The target is a bacterial cyclopentanol dehydrogenase.

Target sequence: MGLEQDVAIAARWDEIVVEAEQRFGRLDILVNNAGVLILKPVEETTEEEWDLIFRINAKGVFLGTKAAAPALVRSGGGSIVNISSIYGIVGAPSAAAYEASKGAVRLLTKASAVDLAKYGIRVNSVHPGVIATPMTTGLLATPESTKAVLSTTILDRPGQPEEVSNVVLFLASDEASFVTGAEYVVDGGYTAQ

Starting antibody Fv, numbered sequentially along each chain: VH: QVQLVQSGAEVKKPGASVKVSCKASGYTFTGYYIHWVRQAPGQGLEWMGYIRGMPHWIKYHQNFKDRVTMTRDTSISTAYMELSRLRSDDTAVYYCARPDRETGGRAFFAYWGQGTTVTVSS VL: DIVMSQSPSSLSASVGDRVTITCKSSQSIYDYLFKKNGLAWYQQKPGKSPKLLIYWASTRASGVPDRFSGSGSGTDFTLTISSLQPEDFATYYCQQTEDGVTFGQGTKLEIK

Computed backbone of the complex, before any changes:
Amino acid sequence: MGLEQDVAIAARWDEIVVEAEQRFGRLDILVNNAGVLILKPVEETTEEEWDLIFRINAKGVFLGTKAAAPALVRSGGGSIVNISSIYGIVGAPSAAAYEASKGAVRLLTKASAVDLAKYGIRVNSVHPGVIATPMTTGLLATPESTKAVLSTTILDRPGQPEEVSNVVLFLASDEASFVTGAEYVVDGGYTAQ
Amino acid sequence: QVQLVQSGAEVKKPGASVKVSCKASGYTFTGYYIHWVRQAPGQGLEWMGYIRGMPHWIKYHQNFKDRVTMTRDTSISTAYMELSRLRSDDTAVYYCARPDRETGGRAFFAYWGQGTTVTVSS
Amino acid sequence: DIVMSQSPSSLSASVGDRVTITCKSSQSIYDYLFKKNGLAWYQQKPGKSPKLLIYWASTRASGVPDRFSGSGSGTDFTLTISSLQPEDFATYYCQQTEDGVTFGQGTKLEIK
Repeated sequence: MGLEQDVAIAARWDEIVVEAEQRFGRLDILVNNAGVLILKPVEETTEEEWDLIFRINAKGVFLGTKAAAPALVRSGGGSIVNISSIYGIVGAPSAAAYEASKGAVRLLTKASAVDLAKYGIRVNSVHPGVIATPMTTGLLATPESTKAVLSTTILDRPGQPEEVSNVVLFLASDEASFVTGAEYVVDGGYTAQ
Repeated sequence: QVQLVQSGAEVKKPGASVKVSCKASGYTFTGYYIHWVRQAPGQGLEWMGYIRGMPHWIKYHQNFKDRVTMTRDTSISTAYMELSRLRSDDTAVYYCARPDRETGGRAFFAYWGQGTTVTVSS
Repeated sequence: DIVMSQSPSSLSASVGDRVTITCKSSQSIYDYLFKKNGLAWYQQKPGKSPKLLIYWASTRASGVPDRFSGSGSGTDFTLTISSLQPEDFATYYCQQTEDGVTFGQGTKLEIK
């Protein structure tokens, strides 16, 4: 089931959680995946661009977590998976606001894991590397641009969305019952060196 | 409908152990906590701890931490509470209890087992 | 542990009376996720399991008569029975759920 959502609107989150519980009878899993990318160095990033990126990438995760937590508790606990990035861990040129926002998601994940543990909610982050998605279509348009974006990726290719979603599925499942506050890097070795 | 059915009364000597069962029906056992609460004759209610079916989370109240073991068998929807090194002041009715989803999933015990009387006497 | 102190320990009242039982927690039991106080009231009759009356301090459980009401906030909570009935003879317990579980020591209500 897909619902249209501006992740920065708290009231819309409440509506989506109600709709999900009504349709499915319970809510067990939240995946915070929405994000925007602006490619600008720190000195060229406007306040408006900074605020946009943080509103979507960071505040959206906060609002989603806050809205869904009561429903997860009603189900006896649950799993929250936050999609960050390798750029929430390491820096790269010309993406300062994006990187800062994904770093905020990284630490918000840990804080949420601590705060929500008493409710039986696990909270983990996934840090994709270069993945072939609509967001990266332009970056992967030529062999030359692809090589530049891949950088130190050991497997020397972009990952596929399913290679990320498999890790998300594990973290969402009861097989990850002792995993909380963790960072799961899915980057083909980009950050290993 | 949700039911919690406990094992029958037990008479034990000091130093022995007792294991009380609580069989659940009418809901998905693994998604909920089972709490254990006891009540000595003429006394109030005393919370002992909880166990969740899955993930396997356990918490014991400090007064029982060294002597209580809570387990469960998800294949038969049954929770167990075992209390070791019994003393005469462990004589009590032992209840299992479950929160309700309608009360928000917090430890508001809408469902109680019938109680299991454990008598510890020399 | 969050200590729950009930008063009185016991009381006698007549059918039709309004009775009030109080419960005080040693610290706040406000739950910021649910924006409500994590307090419940139970009724227990001799030889029976406890019965949930009130949860979230003021919400009546299903099937509980309207004469039972809960109120309070912060650390001070009250159970009120507005018109006492013969079947209300019981012991009453408050309970917090914000940090583990603790019960008040109980209030025995005798109907004269």

All structures and binding outcomes described here are computational predictions, and none has been measured.

## Variant 1: VH P55D

The VH P55D variant's affinity is estimated to be far higher than that of the starting design. Proline rests against target S177, which aspartate only grazes, but two hydrogen bonds to the target backbone appear: VH Y33 to G76 and VH R52 to G120. Removing the rigid proline may let CDR-H2 and its neighbours settle more favorably. The mutation is carried forward.

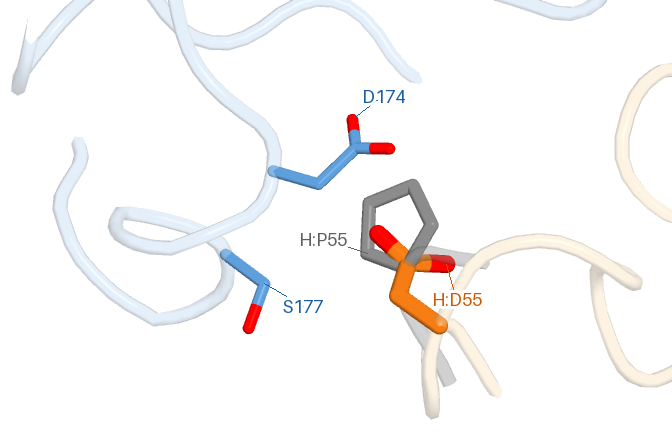
VH P55D near target D174 and S177, with the old side chain gray, the new one orange and target residues blue. The close-ups each come from a single predicted structure, whose polar contacts are dashed; the description keeps to bonds found in a majority of the models.

## Variant 2: VH Y50L+R101S

Think of VH Y50L+R101S as a large predicted downgrade from the best design so far. VH Y50 has no stable target contact, whereas VH R101 forms a salt bridge with target E21 and hydrogen bonds to G25, R74 and S75. The variant cannot be placed reliably on the target. Losing that network is a plausible cause, though the pair does not isolate it. Both mutations are dropped.

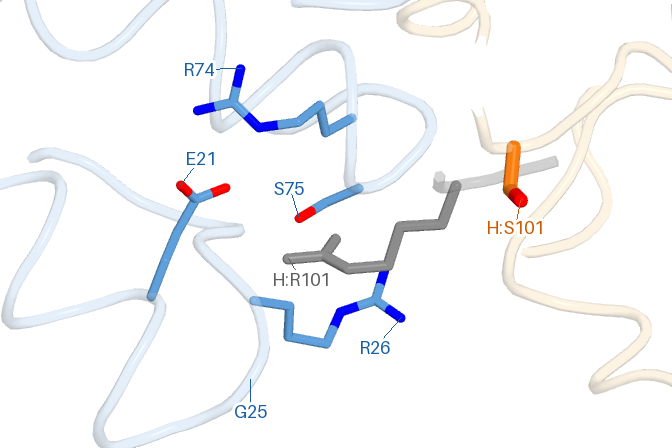
VH R101S near target E21, G25, R26, R74 and S75.

## Variant 3: VH M54K

With VH M54K, the antibody is predicted to associate more readily than the best design so far. Methionine only brushes target G76 and D174, while lysine lies against D174 and forms a salt bridge. A long, positive side chain appears to suit this acidic spot. The mutation is kept.

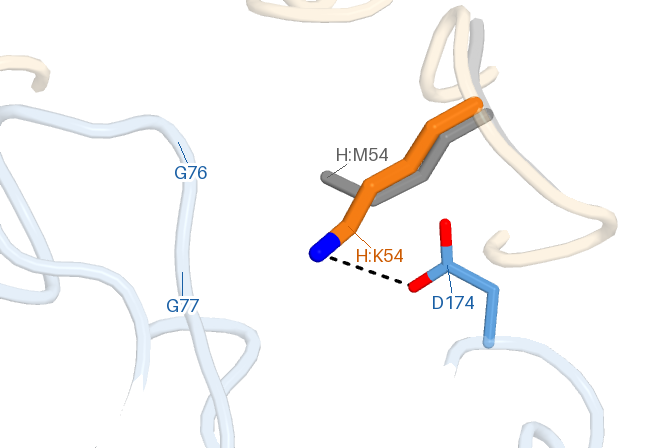
VH M54K near target G76, G77 and D174.

## Variant 4: VH R106V

The VH R106V form is expected to grip the target about as tightly as the best design so far. In CDR-H3, arginine leans on target V73 and Y119, while valine just reaches V73. VH R101 also loses its closeness to the similarly charged target R26, which might offset the reduced packing. Arginine stays.

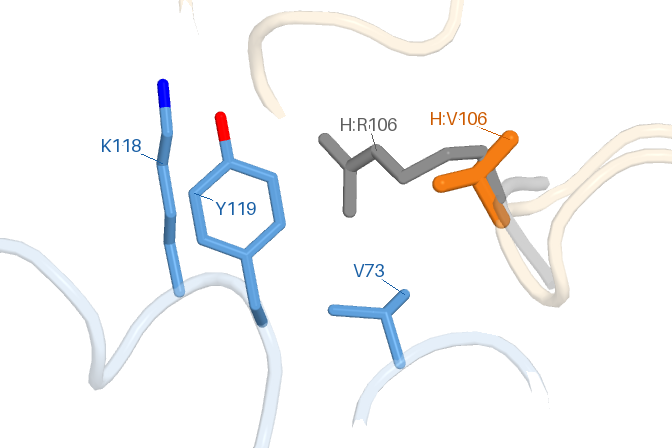
VH R106V near target V73, K118 and Y119.

## Variant 5: VH Y33F+R52L

The estimated affinity of VH Y33F+R52L is far below that of the best design so far. VH Y33 sits against target G76, and VH R52 hydrogen-bonds to the backbone of target G76 and G120. Neither replacement side chain can donate a hydrogen bond, which may matter, but no trustworthy bound structure emerges to show each one's effect. Neither is kept.

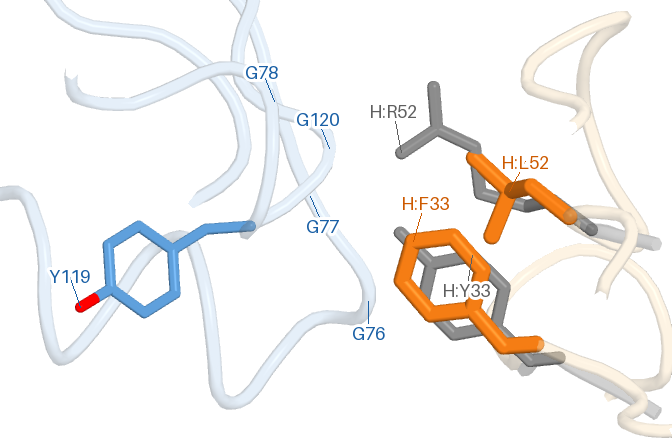
VH Y33F+R52L near target G76, G77, G78, Y119 and G120.

## Variant 6: VH G31Y+G104S

VH G31Y+G104S counts as a predicted upgrade to binding. In CDR-H1, glycine skims target R26, S75 and G76, whereas tyrosine packs against R26. At VH 104, serine touches target V73 and R74 as lightly as glycine does. An aromatic ring against arginine is often favorable, but neither mutation is tested alone, so the gain belongs to the pair. Both are carried forward.

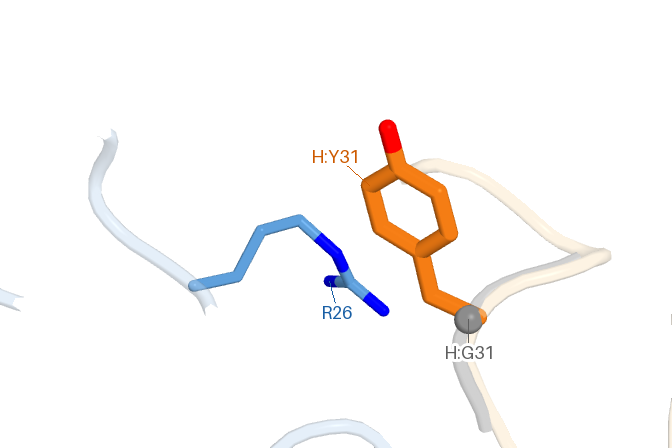
VH G31Y beside target R26.

## Variant 7: VH K54R

The VH K54R variant is modelled to associate about as readily as the best design so far. Arginine preserves the salt bridge with target D174 and adds a hydrogen bond to the G77 backbone, but it also approaches the positive target R26. These effects may cancel. Lysine remains.

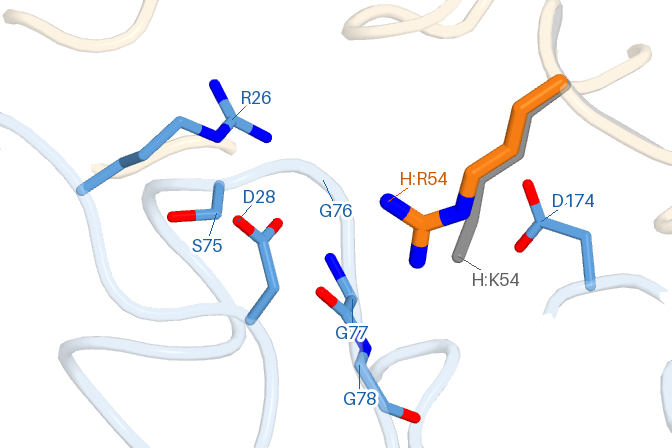
VH K54R near target R26, D28, G77 and D174.

## Variant 8: VH R52T

The VH R52T form is predicted to hold the target far less tightly. Arginine's hydrogen bonds to the backbone of target G76 and G120 vanish, and threonine makes no lasting contact. VH Y33 gains a bond to the G120 backbone, while VH K54 trades its salt bridge with target D174 for one with D28 and nears R26. This rearrangement apparently cannot replace arginine's reach and hydrogen bonds. The mutation is dropped.

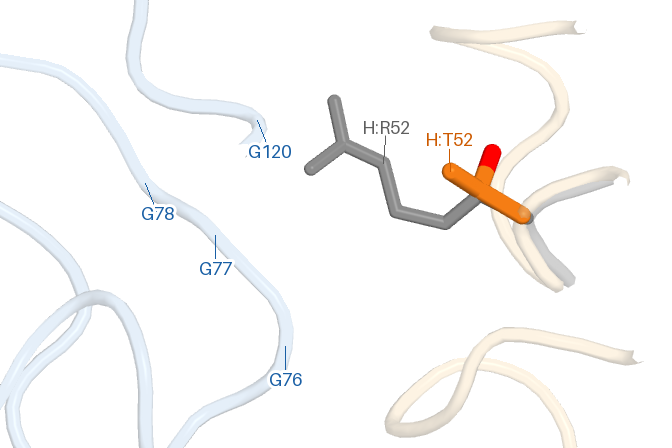
VH R52T near target G76, G77, G78 and G120.

## Variant 9: VH R106K

For VH R106K, estimated affinity is close to that of the best design so far. Lysine keeps the packing against target V73 but loses Y119. Together with the valine result, this suggests that contact between VH 106 and target Y119 is dispensable. Arginine is retained.

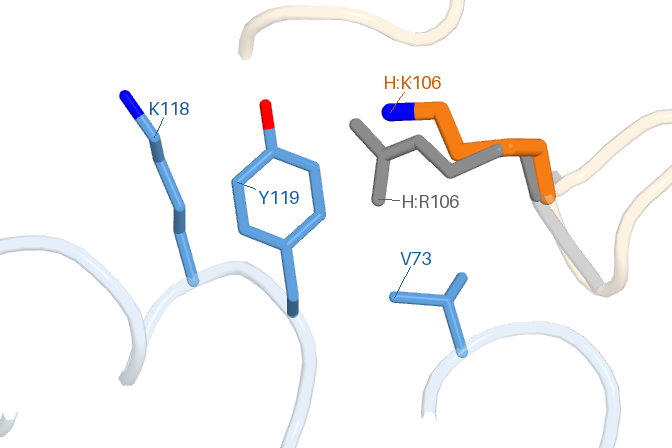
VH R106K near target V73, K118 and Y119.

## Variant 10: VL L33M

Think of VL L33M as roughly neutral for predicted binding. In CDR-L1, leucine covers target A69, P70 and Y119, and methionine adds V73. VL E98 gains a backbone hydrogen bond with target K118, but VH R106 brings its positive charge near that lysine. Either hydrophobic side chain seems adequate for this helical patch, and leucine stays.

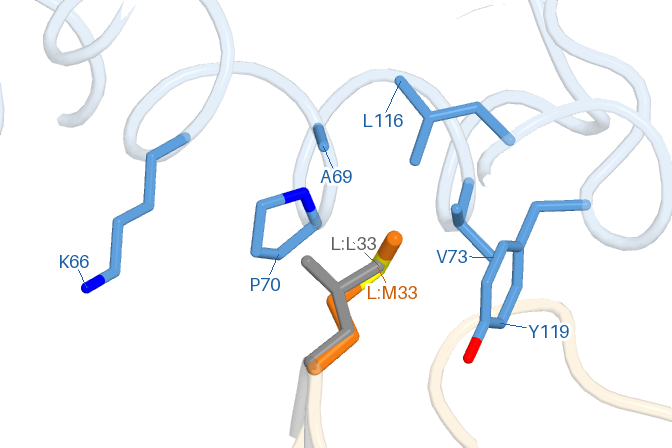
VL L33M near target A69, P70, V73 and Y119.

## Variant 11: VH S104D

With VH S104D, the antibody is expected to associate about as readily as the best design so far. Serine's glancing contacts give way to packing and a salt bridge with target R74. The cost of stripping water from the charges may absorb the benefit, so a new salt bridge need not improve a design. Serine remains.

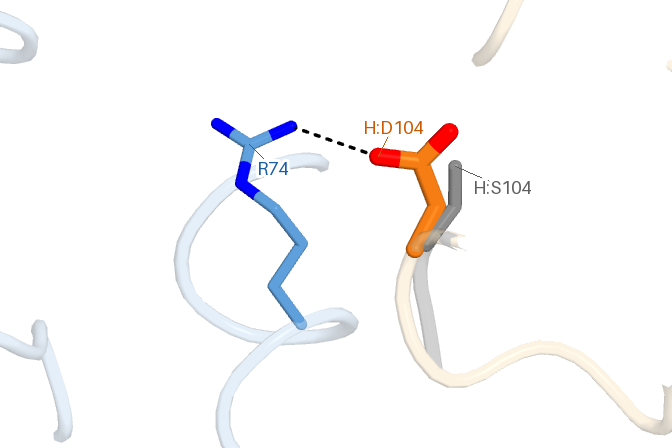
VH S104D beside target R74.

## Variant 12: VH R101N

The VH R101N form has a weaker predicted grip on the target. Arginine pairs with target E21, hydrogen-bonds to S75 and the backbone of G25 and R74, and lies along R26 and R74. The shorter asparagine merely grazes R74, though VH R52 gains packing against target G120. Arginine's network evidently outweighs any repulsion from the two target arginines. The mutation is discarded.

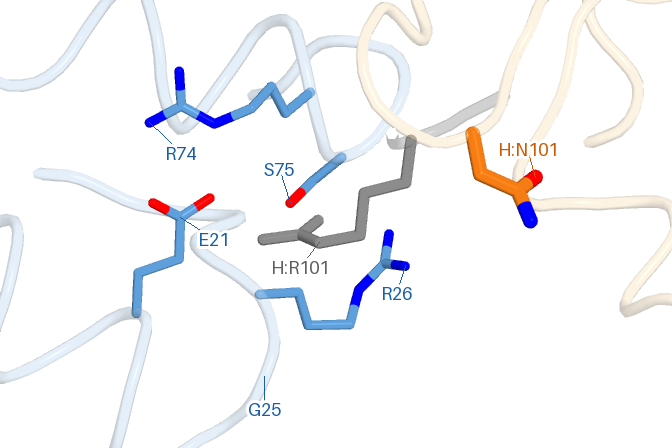
VH R101N near target E21, G25, R26, R74 and S75.

## Variant 13: VL F34L

The VL F34L variant's computed affinity is far lower than that of the best design so far. Both side chains pack against target P70 and V73, and VH Y33 even gains a hydrogen bond to the target G76 backbone, so the contacts do not explain the loss. Perhaps the broad, flat ring fits this surface better than a branched chain. Phenylalanine stays.

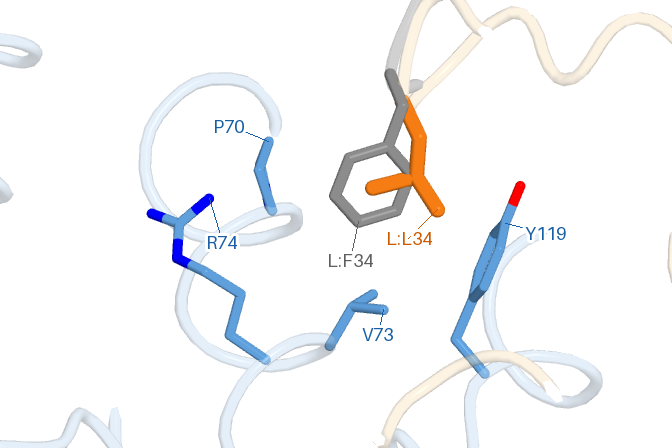
VL F34L near target P70, V73, R74 and Y119.

## Variant 14: VH R106Y + VL D31P

VH R106Y + VL D31P amounts to a large downgrade in predicted binding. Tyrosine keeps contact with target Y119 but loses V73, and proline gives up aspartate's hydrogen bond and packing with Y119. VH G105 and VL L33 pick up contacts with V73, and VH Y33 with G76, but VH R101 loses its E21 salt bridge and R26 packing, and VH D55 no longer packs against target S177. Either mutation could drive this broad shift, and neither is kept.

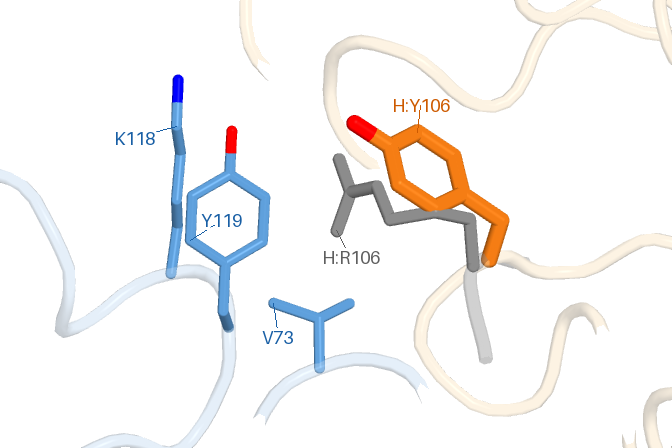
VH R106Y near target V73, K118 and Y119.

## What the target wants

The best design overall carries VH G31Y+M54K+P55D+G104S and is predicted to bind far better than the start, with a confidently modelled interface.

Final sequence: VH: QVQLVQSGAEVKKPGASVKVSCKASGYTFTYYYIHWVRQAPGQGLEWMGYIRGKDHWIKYHQNFKDRVTMTRDTSISTAYMELSRLRSDDTAVYYCARPDRETSGRAFFAYWGQGTTVTVSS VL: DIVMSQSPSSLSASVGDRVTITCKSSQSIYDYLFKKNGLAWYQQKPGKSPKLLIYWASTRASGVPDRFSGSGSGTDFTLTISSLQPEDFATYYCQQTEDGVTFGQGTKLEIK

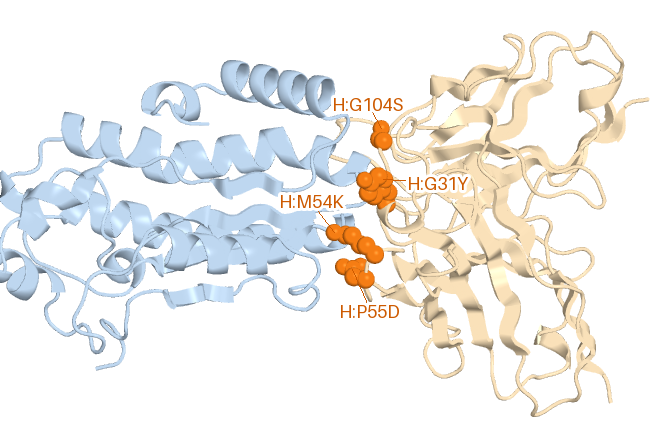
The whole final complex, with the target pale blue, the antibody pale orange and side chains that differ from the start as orange spheres.

The predictions favor arginine at VH 52 to reach the backbone of target G76 and G120, arginine at VH 101 for the network around target E21, and phenylalanine at VL 34 against target P70 and V73. They also favor a positive side chain at VH 54 facing target D174, aspartate over proline at VH 55, and VH Y31 together with S104.

In the model, VH Y33 rests on target G76, VL D31 hydrogen-bonds to target Y119, VH W57 covers target A117, G120 and R122, and VL E98 pairs with target K118, though no variant isolates their contributions. VH 106 tolerates valine or lysine, VH 104 aspartate and VL 33 methionine, without clear gain. The predictions argue against shortening the arginines at VH 52 and 101, swapping the VL 34 ring for leucine, or combining VH R106Y with VL D31P.